# Shaping a nanobody against a lipoyl-binding domain

The surface covered by this nanobody is a short, largely hydrophobic strand flanked by loops that carry several acidic side chains. It belongs to a lipoyl-binding domain-containing protein from unclassified Candidatus Bipolaricaulota.

Target sequence: MKERKDILLPDLGEVEEVTVVGWLKRVGDLVAEGDDLVEVETEKTTFVVPAPASGRIERIAVEKGDKVRIGGLLGEIAID

Starting nanobody (VHH): QVQLVESGGGLVQAGGSLRLSCAASGFTHKLYILAWYRQAPGKEREWVAAIIVQTDEIKYADSVKGRFTISRDNAKNTVYLQMNSLKPEDTAVYYCYVFSVGQYWGQGTQVTVSA

Residues are numbered sequentially along each chain, with no antibody convention. All structures here are computed, so every effect on binding is a prediction rather than a measurement.

In the starting design, binder residues Y32, I33 and F99 gather around the target's F47 and together reach its P10, L12 and P50. Binder CDR2 lies along the target's T45 to V48, while binder H29 and V101 meet its E33. This design is the first running best.

## Candidate 1: I33S and Y97F

Binder I33, in CDR1, rests against the target's P10, L12 and F47, while framework Y97 grazes P10 and D11. The I33S, Y97F variant is predicted to be far less able to bind and is set aside.

No reliable bound arrangement emerges. Serine may leave the hydrophobic patch uncovered, but its effect cannot be separated from the loss of the tyrosine hydroxyl.

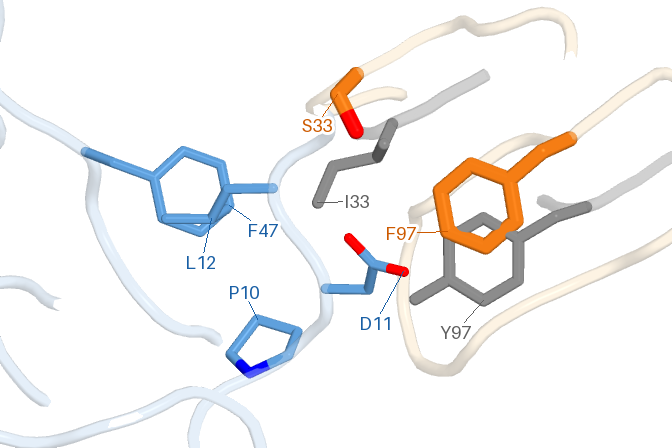
I33S and Y97F near target P10, D11, L12 and F47, with old side chains gray, new ones orange and target residues blue. In every panel, a dashed line is a polar contact in that particular model; the description keeps to bonds found in a majority of the models.

## Candidate 2: Y32W

Binder Y32, in CDR1, lies against the target's F47 and P50. Following Y32W, the target is expected to be bound far more weakly, so tyrosine stays.

The variant cannot be placed with confidence. The broad, rigid indole may simply not fit here.

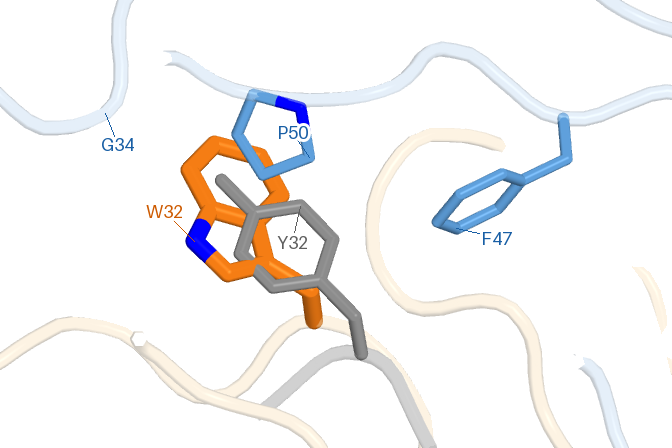
Y32W beside target G34, F47 and P50.

## Candidate 3: Y32R and I33F

Binder Y32 covers the target's F47 and P50, and its neighbor I33 covers P10, L12 and F47. Predicted affinity with Y32R and I33F shows a large improvement, and the pair is carried forward.

R32 keeps the tyrosine's packing partners, forms a salt bridge with target D36 and hydrogen-bonds to the backbone of G34 and V48. Arginine seems suited to this boundary because it has a nonpolar stem and a charged tip. F33 meets target L12, G13 and F47. Elsewhere, binder Y37 gains a hydrogen bond to the G13 backbone and binder Y97 settles against D11, while binder Q54 releases F47 and V48. This comparison alone cannot divide the credit.

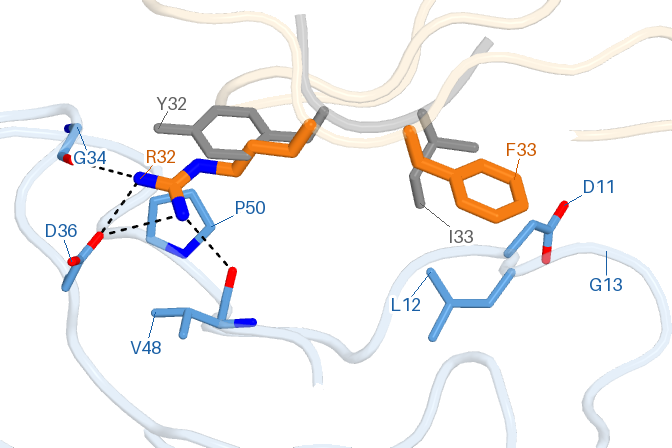
Y32R and I33F among target L12, G13, G34, D36, V48 and P50.

## Candidate 4: H29K and F99K

Binder H29, in CDR1, touches and hydrogen-bonds to target E33, and F99, in CDR3, sits on P10, F47 and P50. The H29K, F99K variant is modeled as associating far less readily than the running best and is dropped.

Its position on the target is uncertain. Burying a lysine charge among nonpolar rings is a plausible cause, although H29K may contribute.

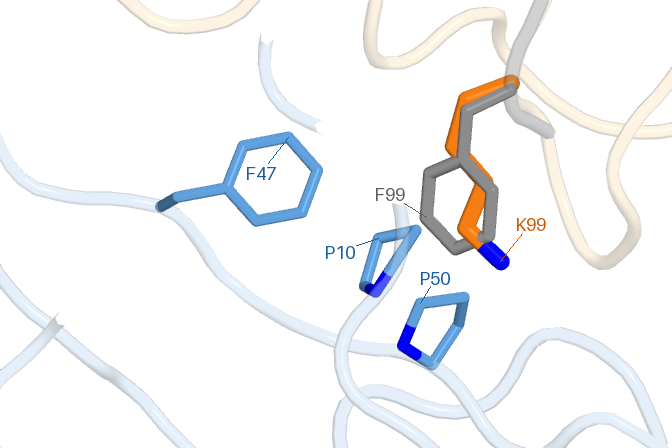
F99K laid onto the earlier design's pose, with target P10, F47 and P50.

## Candidate 5: R32T and I52V

Binder R32 links the target's D36 and nearby backbone to its hydrophobic strand, while I52, in CDR2, only brushes T45 and F47. It would seem from the prediction that R32T with I52V leaves affinity far lower, and neither is kept.

There is no dependable complex to inspect. Threonine is probably too short to replace arginine's hydrogen bonds and cannot form its salt bridge, but I52V may share the blame.

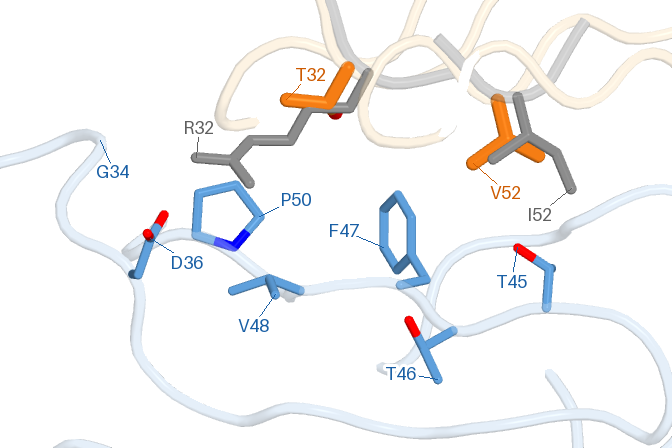
R32T and I52V with target G34, D36, T45, F47, V48 and P50.

## Candidate 6: S100G

Binder S100, in CDR3, makes only glancing contact with target P50. As a result of S100G, predicted affinity decreases, and serine is retained.

Glycine makes the same marginal contact, and binder V101 now reaches target P52. These contacts do not explain the decline, though glycine might loosen the loop.

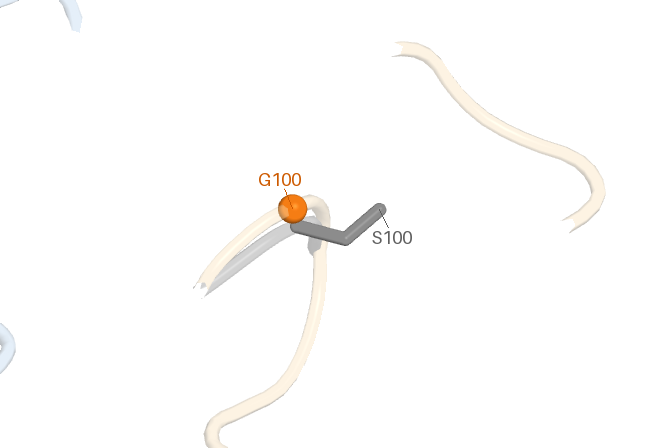
S100G, with no target residue near enough to draw.

## Candidate 7: F99D

The ring of binder F99 covers the target's P10, F47 and P50. The F99D variant is predicted to leave the nanobody far less able to bind, so the running best stands.

No convincing binding mode is found. This single substitution implicates position 99 directly: aspartate probably sacrifices packing while bringing a charge to a nonpolar patch.

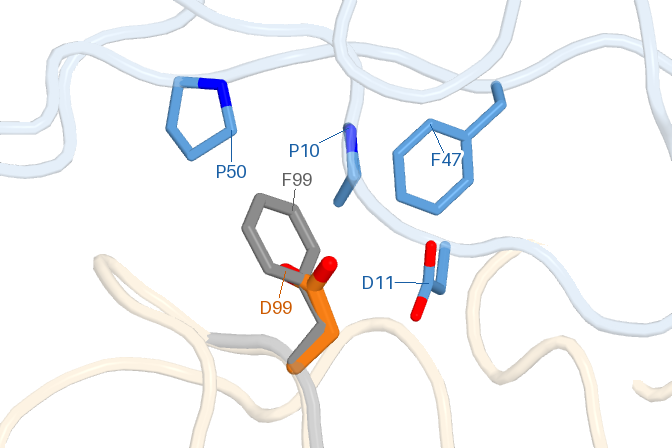
F99D laid onto the earlier design's pose, with target P10, D11, F47 and P50.

## Candidate 8: F33H and S100F

Binder F33 lies over target L12, G13 and F47, and S100 skims P50. Following F33H and S100F, the target is expected to be bound less well, and both are discarded.

H33 retains only L12, while F100 gains no real packing despite its size. The smaller, more polar ring at 33 may be responsible, but position 100 is itself sensitive to change.

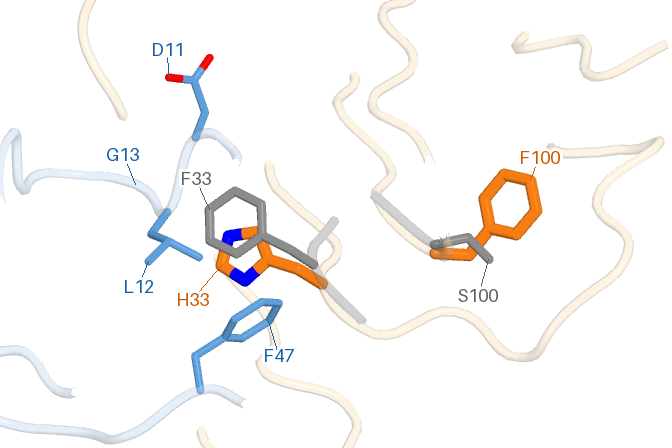
F33H and S100F, shown with target D11, L12, G13 and F47.

## Candidate 9: F33I

This substitution restores the starting isoleucine where binder F33 contacts target L12, G13 and F47. Computed affinity for F33I marks a decline from the running best, which keeps its phenylalanine.

I33 holds L12 and F47 but misses G13, and binder R32 loses its hydrogen bond to the V48 backbone. The reversion indicates that phenylalanine contributes to the gain in candidate 3, perhaps partly by helping to seat the arginine. Because the decline is smaller than that gain, R32 probably contributes too.

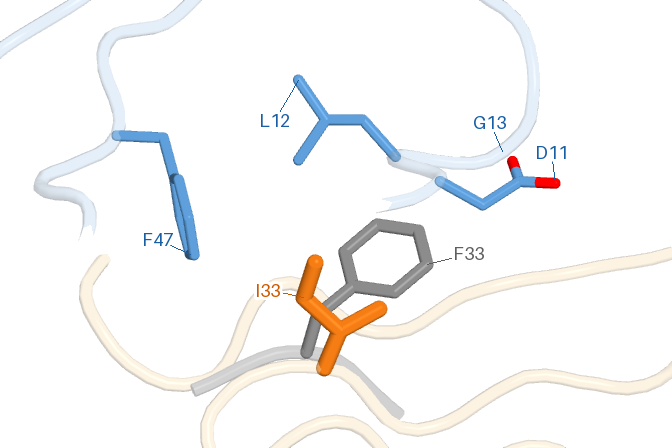
F33I next to target D11, L12, G13 and F47.

## Candidate 10: F33Y and F99M

Binder F33 and F99 share the target's F47, the former also touching L12 and G13, the latter P10 and P50. The F33Y, F99M variant is predicted to associate less readily than the running best and is not adopted.

Y33 touches L12 and hydrogen-bonds to the L12 and G13 backbone but leaves F47, while M99 loses P50. Binder Q54 regains its strand contacts, whereas binder H29 loses its hydrogen bond to E33 and Y97 its packing against D11. The new contacts apparently fail to repay those lost, though neither substitution is isolated.

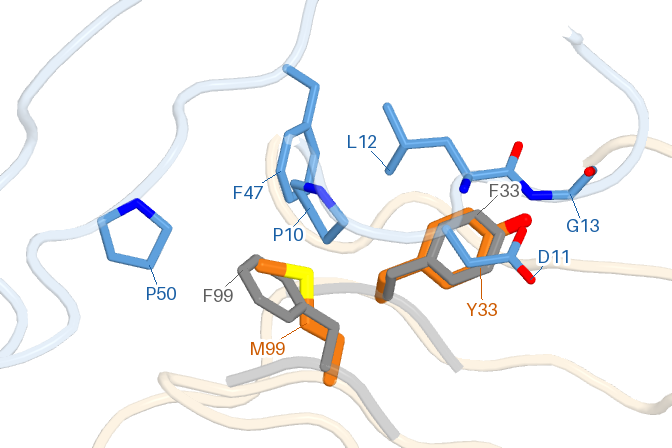
F33Y and F99M with target P10, L12, G13, F47 and P50.

## Candidate 11: R32H and T55E

Binder R32 pairs with target D36, bonds to the G34 and V48 backbone and covers F47 and P50. Binder T55, in CDR2, hardly reaches T45 and T46. Modeling suggests that R32H with T55E leaves affinity far lower, so the pair is rejected.

The bound orientation is unresolved. Histidine, shorter and mostly neutral, is unlikely to reproduce arginine's interactions, and glutamate may also be unwelcome near an acidic target.

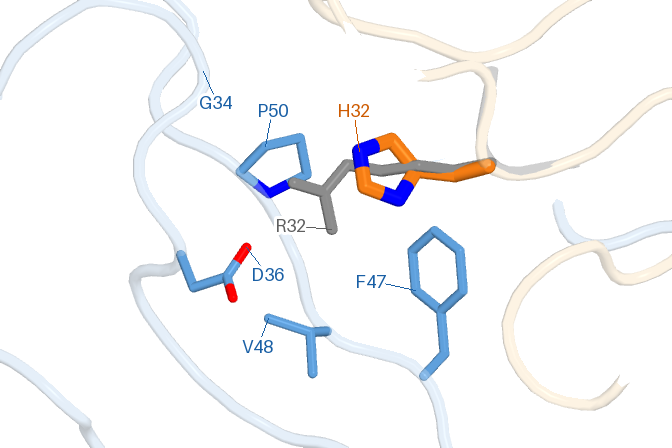
R32H beside target G34, D36, F47, V48 and P50.

## Candidate 12: V101T

Binder V101, in CDR3, presses against the target's E33 and P50. As a result of V101T, predicted affinity increases, and this variant becomes the running best.

T101 gives up P50 but stays against E33 and hydrogen-bonds to it, while binder H29 loses its own hydrogen bond there. Threonine has nearly the shape of valine, and its hydroxyl probably suits a neighboring glutamate better than a methyl group does.

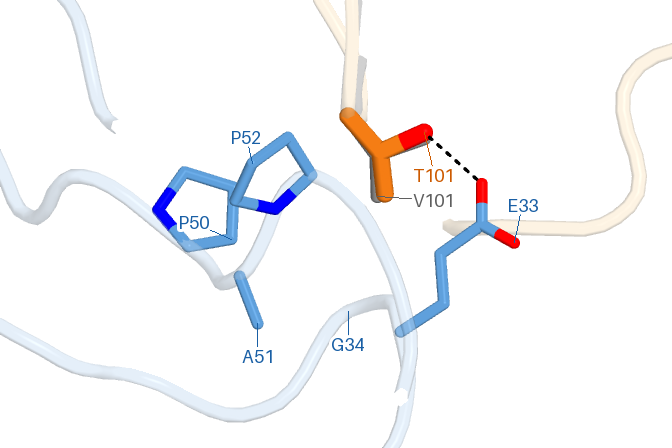
V101T with target E33, G34, P50, A51 and P52.

## Candidate 13: F99Y

This substitution adds a hydroxyl to binder F99, whose ring meets target P10, F47 and P50. The F99Y variant is predicted to be about as able to bind as the running best, and phenylalanine remains.

Y99 keeps the same partners. Alongside the earlier variants, this suggests that an aromatic ring is the useful feature here.

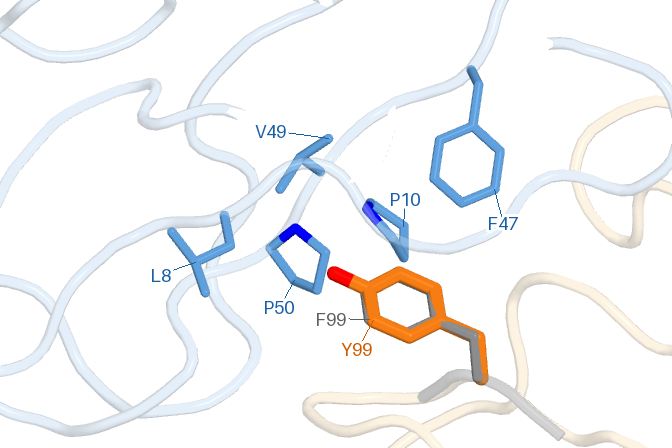
F99Y among target L8, P10, F47, V49 and P50.

## Candidate 14: E57M

Binder E57, in CDR2, hydrogen-bonds to target T45. Following E57M, the target is expected to be bound about as well as before, and the running best is unchanged.

M57 lies against target K44 and T45, and binder H29 gains a hydrogen bond to the E33 backbone. These gains may roughly offset the lost bond.

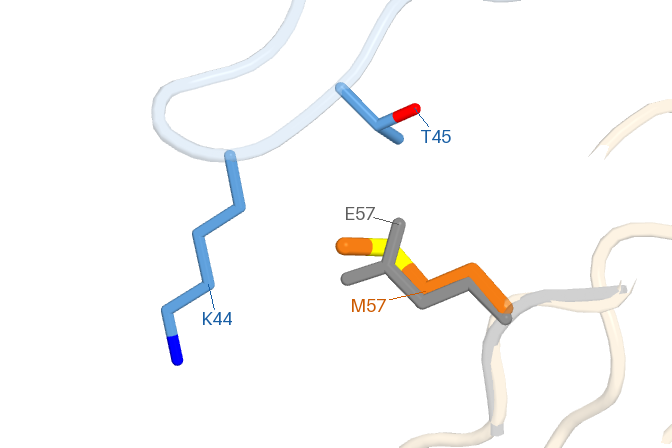
E57M beside target K44 and T45.

## Candidate 15: T55V and E57M

Binder T55 lightly touches target T45, the hydrogen-bond partner of binder E57. Computed affinity for T55V with E57M improves on the running best, and both are carried forward.

M57 rests on T45, V55 only grazes T45 and T46, and binder Q54 gains packing against target V48. Since E57M alone is about neutral, T55V appears to make the difference, at least alongside methionine. Its sparse contacts do not show why, although it may help position Q54.

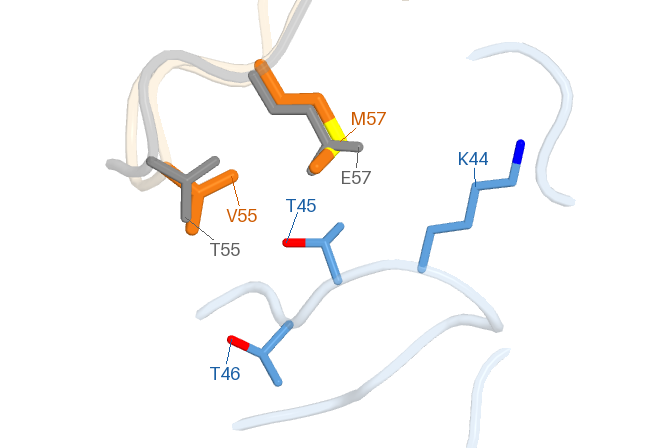
T55V and E57M with target K44, T45 and T46.

## Candidate 16: S100N

Binder S100 sits at the fringe of target P50. The S100N variant is modeled as associating less readily than the running best, so serine stays.

N100 is just as peripheral, and the contacts offer no explanation. Serine may support a loop shape that the replacements tried here do not.

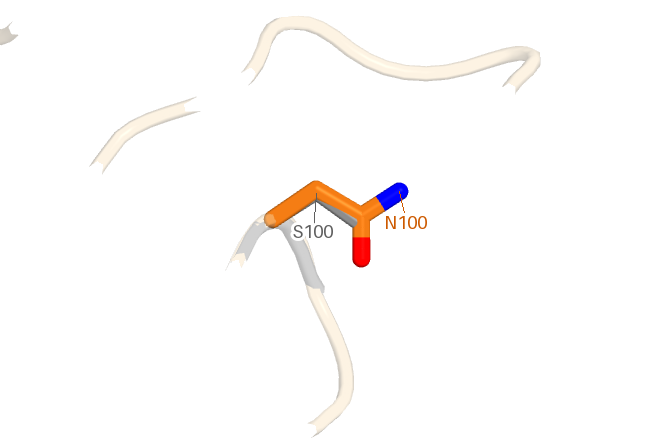
S100N, with no target residue close enough to show.

## What the target asks of a binder

The best design overall is candidate 15, which carries Y32R, I33F, T55V, E57M and V101T. It is predicted to bind far better than the starting nanobody, and its interface is modeled with confidence.

Final sequence: QVQLVESGGGLVQAGGSLRLSCAASGFTHKLRFLAWYRQAPGKEREWVAAIIVQVDMIKYADSVKGRFTISRDNAKNTVYLQMNSLKPEDTAVYYCYVFSTGQYWGQGTQVTVSA

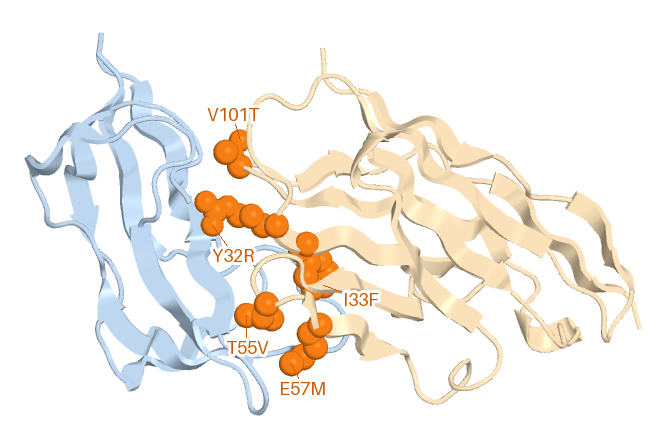
The whole final complex, with the target pale blue, the binder pale orange and side chains that differ from the start as orange spheres.

The predictions favor an interface carried by binder positions 32, 33 and 99, all surrounding the target's F47. At 32 they favor arginine, which combines packing with backbone hydrogen bonds and a salt bridge to target D36. At 33 they favor phenylalanine, spanning target L12, G13 and F47, and at 99 either phenylalanine or tyrosine, covering P10, F47 and P50.

Around this center, they favor threonine at binder position 101 to hydrogen-bond with target E33, and valine at 55 together with methionine at 57 near target T45. They argue against tryptophan at 32, a charge at 99 and replacing serine at 100. With less certainty, since the evidence comes from paired substitutions, they also discourage shorter polar side chains at 32 and 33.